User: What is the target, and where does the binder sit?

Advisor: The target is a GH18 domain-containing protein from Bacteroidota, possibly just one domain of it. The binder, a nanobody, sits on its N-terminal stretch and neighbouring strands. All structures and binding effects here are computed predictions, not experimental measurements.

User: The target sequence is: MFPDTFIALNPDKDYKPTSADSVQLYVTQLPSKPYHEIGILYISTKTNRYDAGVVNQNLAILKKVAAKHGADAIIRLDVTDFNIKGVAVSWE

The starting nanobody, numbered sequentially, is: QVQLQESGGGLVQAGGSLRLSCAASRSSGWPKQTNWYRQPPGMQRELVATIYGDDIIMYADSVKGRFTISRDRARNTVYLQMNSLKPEDTGVYYCNARTAREPRAYGEQYWGQGTQVTVSS

Here is the predicted structure of the unmutated complex.
């Protein structure tokens, strides 16, 4: 029901979907366990100035999209007034 | 339905430049996200550059500073300017687009036919 915001790094690779509830979020620190990047995530929040409820809703959407494409975590998560960006990763 | 046509590939010596074009047809929606991928000989496709909406541009580390993605909205065309080309840039370059015009089209992606880029040493 929501737009697929996933930009695959390697479009010929298939990953088994994961659970959105299990997707971990990393802002400044990187995961300590081995991982590889699988895609780029982006949501425009142009109409959403700062509002904690809207930010949380958009983060939940990112986790669902990431999980659909096989991610275990989102790293380099960057939240601004106008967009949310991150890198979807899978544990090795 | 979006139809994509790549052009601009060819043979060039190392250090040279090429500009690839990806023209999208008007028969369907306005592409929201356009990506350039490349397939080196014997390898799978890899992301080279992406332009999402008006303001999100990202590049693979291997091409940063050398390649520039841009969009001409009037011509419904996305460009990839490739400078300082290296032999390792050799491959088939594909454009890939997704529209956000129709909710039922979520997950639909459109691929061009590919254009060969060969960089000789």
């Amino acid at each position: 029901m929501f737009p697929d915001t996933f930009i695959a790094l390697n479009p010929d690779k298939d990953y088994k979907p994961t659970s959105a509830d299990s997707v971990q979020l990393y802002v400044t620190q990187l995961p300590s366990k081995p991982y590889h990047e699988i895609g780029i995530l982006y949501i425009s929040t142009k109409t959403n100035r700062y509002d904690a409820g809207v930010v949380n809703q958009n983060l939940a959407i990112l986790k669902k999209v990431a999980a659909k494409h096989g991610a275990d975590a989102i790293i380099r998560l960057d939240v601004t007034d106008f967009n949310i960006k991150g890198v979807a990763v899978s544990w090795e | 339905q979006v139809q994509l046509q790549e052009s601009g590939g060819g043979l060039v010596q190392a250090g040279g430049s090429l500009r690839l074009s990806c023209a999208a047809s008007r028969s369907s929606g306005w592409p929201k996200q356009t990506n350039w991928y490349r397939q080196p000989p014997g390898m799978q496709r890899e992301l080279v550059a992406t332009i999402y909406g008006d303001d999100i541009i990202m590049y693979a580390d291997s091409v940063k500073g050398r390649f520039t993605i841009s969009r001409d909205r009037a011509r419904n065309t996305v460009y990839l300017q490739m400078n300082s080309l290296k032999p390792e840039d050799t491959g088939v370059y594909y454009c890939n687009a997704r529209t956000a015009r129709e909710p039922r089209a979520y997950g639909e992606q459109y691929w061009g036919q590919g254009t060969q880029v060969t960089v000789s040493s």

The first design swaps N35D in CDR1 and Y106F in CDR3. Asn35 grazes target Ile7, and Tyr106 rests on target Met1, Phe2 and Pro3. Is binding tightened or loosened?

Advisor: Greatly loosened, by the look of the prediction. The model finds no convincing placement for the binder, so contacts cannot say which swap matters. The start remains the reference, the best design so far.

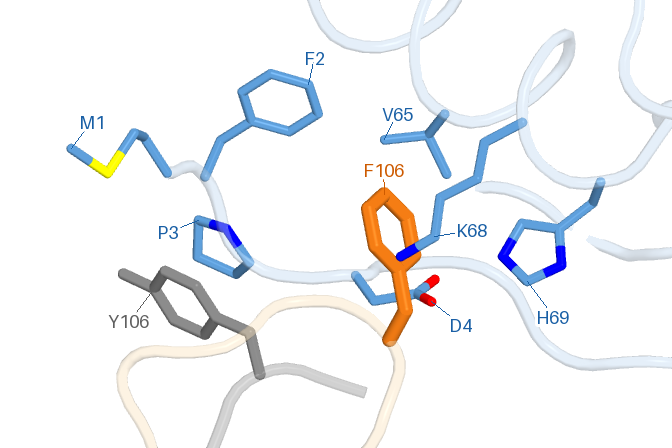
Y106F, overlaid on the starting pose near target Met1, Phe2 and Pro3, with the old side chain gray, the new one orange and target residues blue. Each close-up shows one of several predicted models, with close polar atoms joined by dashes; the text goes by what most predictions agree on, which may be fewer bonds.

User: In CDR2, Gly53 has no stable contact and Met58 lies against target Ile40. Do G53D and M58W improve recognition?

Advisor: Yes, predicted recognition improves, and this becomes the reference. Trp58 covers both Leu9 and Ile40 of the target, and its broad ring plausibly suits that hydrophobic patch. Asp53 makes no lasting contact, but binder Asp54 gains a hydrogen bond and packing with target Tyr42, while binder Thr50 eases off Ile7. The credit cannot be divided between the swaps.

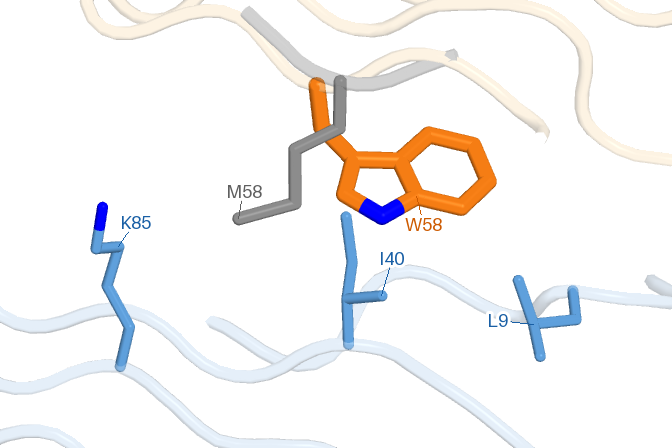
M58W beside target Leu9, Ile40 and Lys85.

User: Ile56, in CDR2, leans on target Tyr42. Any binding penalty from I56L?

Advisor: Yes, a predicted penalty. Leucine still meets Tyr42, but binder Asp54 stops packing there. Moving the side chain's branch may disturb the loop's fit.

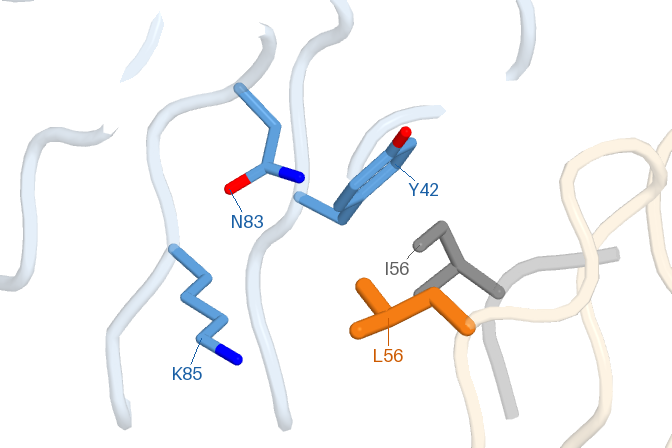
I56L near target Tyr42, Asn83 and Lys85.

User: Trp58 covers target Leu9 and Ile40, and Tyr106 now touches target Asp4. Could W58F with Y106R cost the binder some grip?

Advisor: Yes, the modelled grip loosens sharply. Phe58 keeps Ile40 but misses Leu9, Arg106 finds no stable partner, and binder Arg98 loses its hydrogen bond to the target's Phe6 backbone. The smaller ring probably contributes, though either swap could matter.

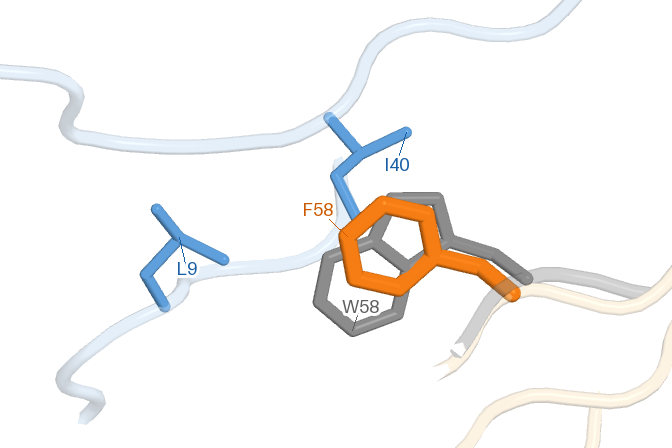
W58F beside target Leu9 and Ile40.

User: Ile57, in CDR2, makes no lasting target contact. Is binding gained or reduced with I57T?

Advisor: Neither; predicted binding is about unchanged. Thr57 also stays clear of the target, which probably explains the tolerance. Elsewhere, binder Arg98 trades its Phe6 bond for a salt bridge with target Asp4. The swap is not kept.

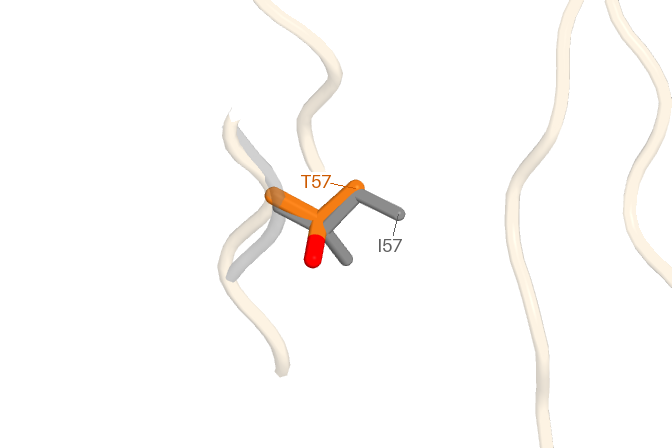
I57T, with no target residue close enough to be drawn.

User: Tyr52 and Ile56 of CDR2 both touch target Tyr42. With Y52E and I56L, is binding tightened or loosened?

Advisor: Loosened, according to the model. Both new residues still reach Tyr42, but Asp54 again stops packing on it. I56L does that alone, so the glutamate need not be responsible.

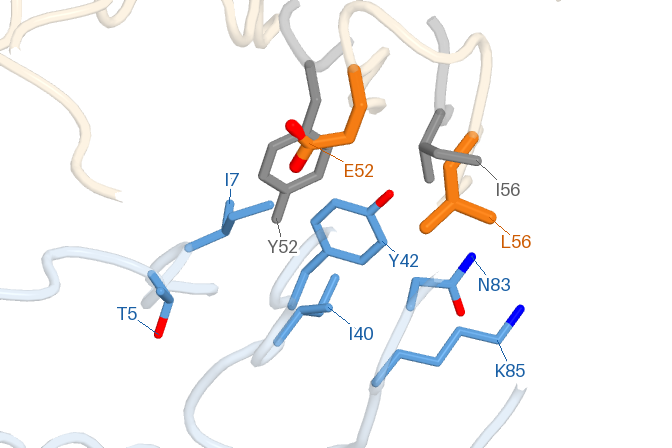
Y52E and I56L near target Ile7, Ile40 and Tyr42.

User: Does Y52L alone, replacing that ring against Tyr42, improve recognition?

Advisor: No; predicted recognition is essentially unaffected. Leu52 keeps the contact, and binder Ile56 also reaches target Lys85. A ring seems optional here. The reference stays.

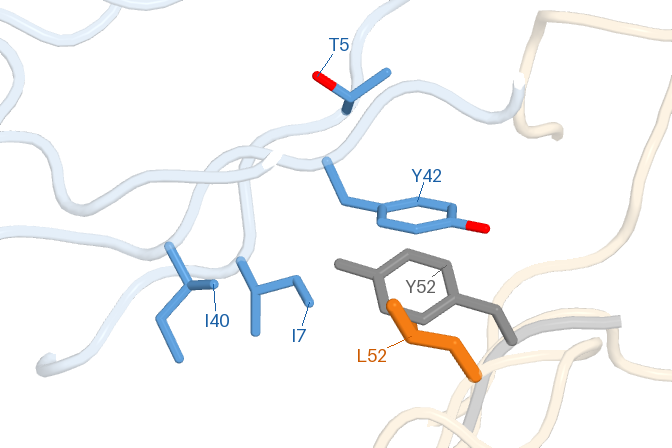
Y52L near target Ile7, Ile40 and Tyr42.

User: Thr50, in CDR2, only brushes target Ile7 and Ile40, while Tyr52 meets Tyr42. Any penalty from T50D with Y52T?

Advisor: None predicted, and no bonus either. Asp50 lies against Ile40, Thr52 keeps Tyr42, and binder Asp54 gains a salt bridge to target Lys46. That might offset the cost of placing a charge beside a hydrophobic residue. Neither swap is kept.

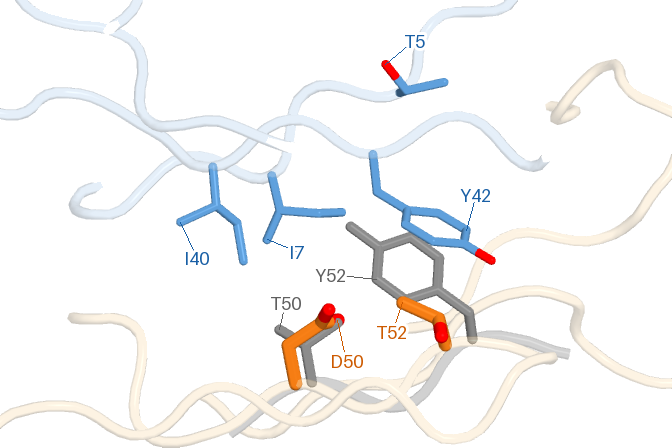
Y52T and T50D near target Ile7, Ile40 and Tyr42.

User: Asp53 has no stable partner, and Trp58 spans target Leu9 and Ile40. Could D53S with W58F cost some grip?

Advisor: Yes, the computed grip loosens. Ser53 stays off the target, while Phe58 touches Ile40 and Lys85 but again misses Leu9. The Arg98 bond to Phe6 also goes, and new CDR1 contacts with target Asp4 do not compensate. Both phenylalanine designs point to the lost Leu9 coverage, though neither isolates it.

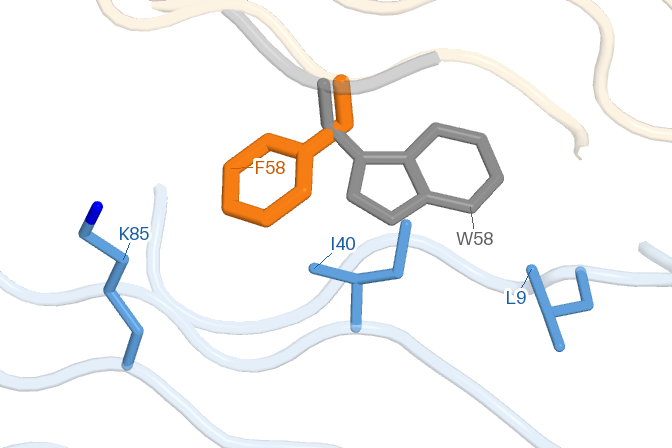
W58F near target Leu9, Ile40 and Lys85.

User: Back to Thr50, which skims target Ile7 and Ile40. Is binding gained or reduced with T50I alone?

Advisor: Gained, in the prediction, making this the new reference. Ile50 settles against both isoleucines. It keeps threonine's branching but replaces the hydroxyl with a larger hydrocarbon group, which probably fills this nonpolar gap better.

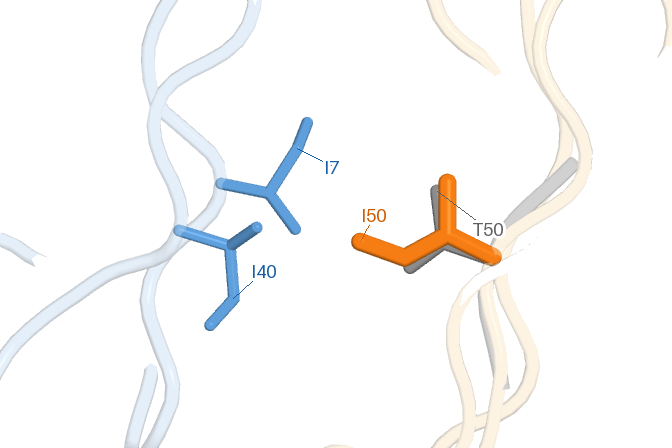
T50I beside target Ile7 and Ile40.

User: Tyr52 and Ile56 touch target Tyr42. Arg98, in CDR3, lies against target Ile7 and Asp4, forming a salt bridge with the latter. With Y52M, I56F and R98K, is binding tightened or loosened?

Advisor: Seemingly neither, in the model. Met52 and Phe56 keep Tyr42, and Phe56 adds Lys85. Lys98 gives up arginine's contacts and hydrogen-bonds to the Phe6 backbone. Gains and losses may cancel, and the reference stands.

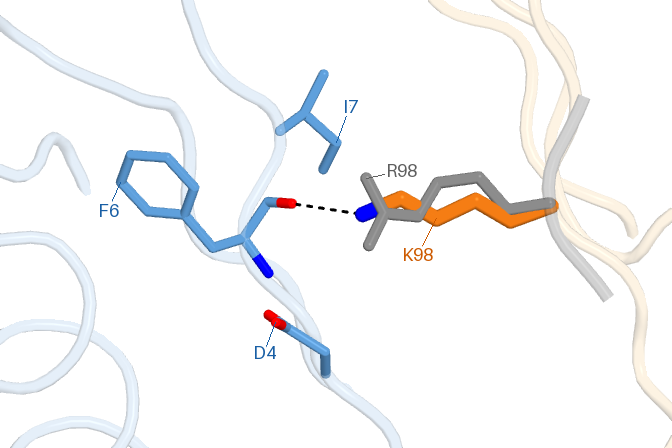
R98K near target Asp4, Phe6 and Ile7.

User: In CDR1, Gln33 touches target Asp4 and Ile7, while Thr34 has no stable contact. Ala100, in CDR3, meets target Pro3. Do Q33P, T34N and A100I improve recognition?

Advisor: Yes, modelled recognition improves, and all three join the reference. Pro33 leaves the target, Asn34 hydrogen-bonds to Asp4, and Ile100 stays on Pro3. An amide suits a carboxylate partner, isoleucine offers more nonpolar surface, and proline may stiffen the loop. Any of these could contribute.

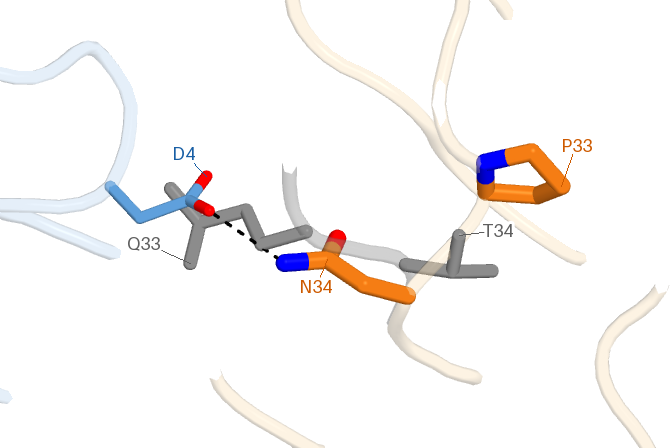
Q33P and T34N near target Asp4, with the old binder overlaid on the new pose.

User: Any penalty from N34D, at the residue bonded to target Asp4?

Advisor: Yes, a large predicted penalty. Asp34 loses the contact, binder Tyr52 comes away from Asp4, and binder Asp54 stops packing on Tyr42. Aspartate lacks asparagine's hydrogen-bond donor and probably repels the target's carboxylate.

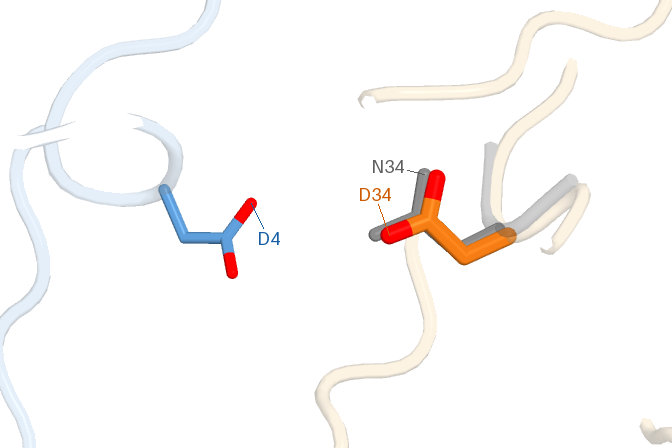
N34D near target Asp4.

User: Could W58I, replacing the ring over target Leu9 and Ile40, cost some grip?

Advisor: Yes, the predicted grip loosens greatly. Ile58 misses Leu9 and hardly reaches Ile40. This lone swap suggests that being hydrophobic is not enough here without tryptophan's reach.

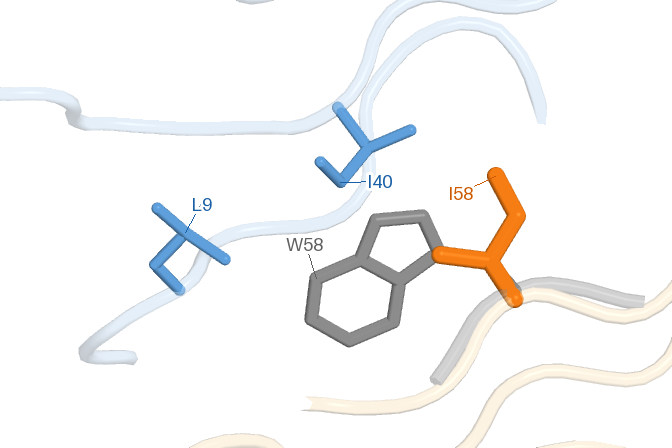
W58I beside target Leu9 and Ile40.

User: Trp58 covers that same pair, and Thr99 in CDR3 grazes target Pro3. Is binding gained or reduced with W58M and T99F?

Advisor: Much reduced, as modelled. Met58 touches Ile40 and Lys85 but not Leu9, and Phe99 meets target Met1. The Asn34 bond to Asp4 disappears, as does Arg98's contact with Pro3. Losing Leu9 fits the earlier pattern, but the bulky Phe99 may also unsettle the loops.

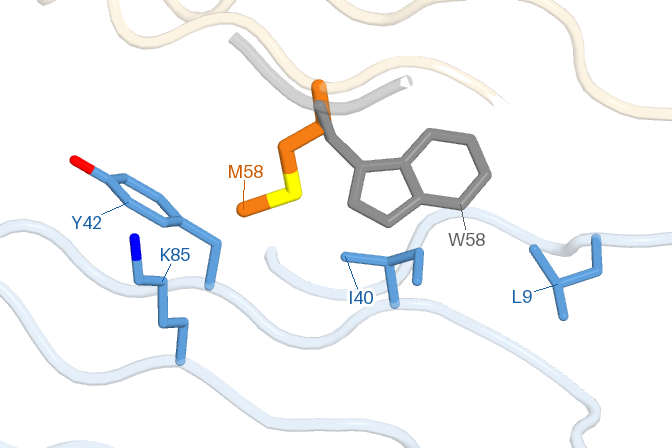
W58M near target Leu9, Ile40, Tyr42 and Lys85.

User: Ile50 sits on target Ile7 and Ile40, and Tyr106 now has no stable contact. With I50M and Y106F, is binding tightened or loosened?

Advisor: Strongly loosened, by the look of the model. Met50 keeps both isoleucines and Phe106 meets target Lys68, but the whole binder shifts. Asn34 loses Asp4, and Asp54 loses Tyr42, which hydrogen-bonds to Asp53 instead. Either swap could drive the shift.

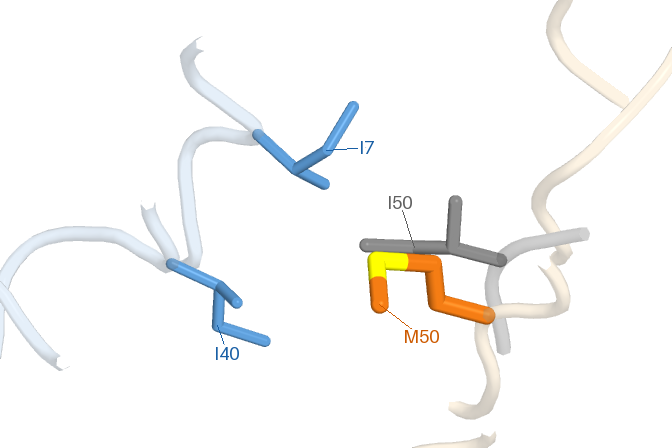
I50M beside target Ile7 and Ile40.

User: Which design comes out best overall?

Advisor: The one carrying Q33P, T34N, T50I, G53D, M58W and A100I. It is predicted to bind far better than the start, with a confidently modelled interface.

Its sequence is: QVQLQESGGGLVQAGGSLRLSCAASRSSGWPKPNNWYRQPPGMQRELVAIIYDDDIIWYADSVKGRFTISRDRARNTVYLQMNSLKPEDTGVYYCNARTIREPRAYGEQYWGQGTQVTVSS

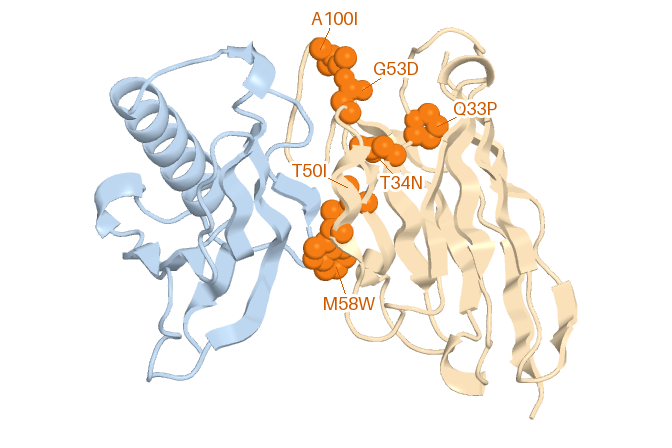
The final complex, with the target pale blue, the binder pale orange and side chains that differ from the start as orange spheres.

User: What does this target want from a binder?

Advisor: The predictions favor covering the target's Ile7, Leu9 and Ile40 with isoleucine at binder position 50 and tryptophan at 58. They favor a neutral hydrogen-bond donor, Asn34, facing target Asp4. Around target Tyr42, they favor keeping binder Asp54 and Ile56, while position 52 accepts several side chains. Binder Arg98 and Ile100 cover target Pro3, though their separate value is untested.

The framework supplies contacts present in both the starting and final designs, and these residues are never varied. Binder Tyr37 and Leu47 hydrogen-bond to the backbone of target Ala8 and Leu9, Tyr37 and Trp111 rest on Pro11, and Gln44 and Arg45 meet Asp12, the arginine through a salt bridge.

The predictions argue against a negative charge at 34, leucine at 56 and smaller residues at 58. They also favor leaving Tyr106 alone, since every design that replaces it fares far worse, although always alongside another swap.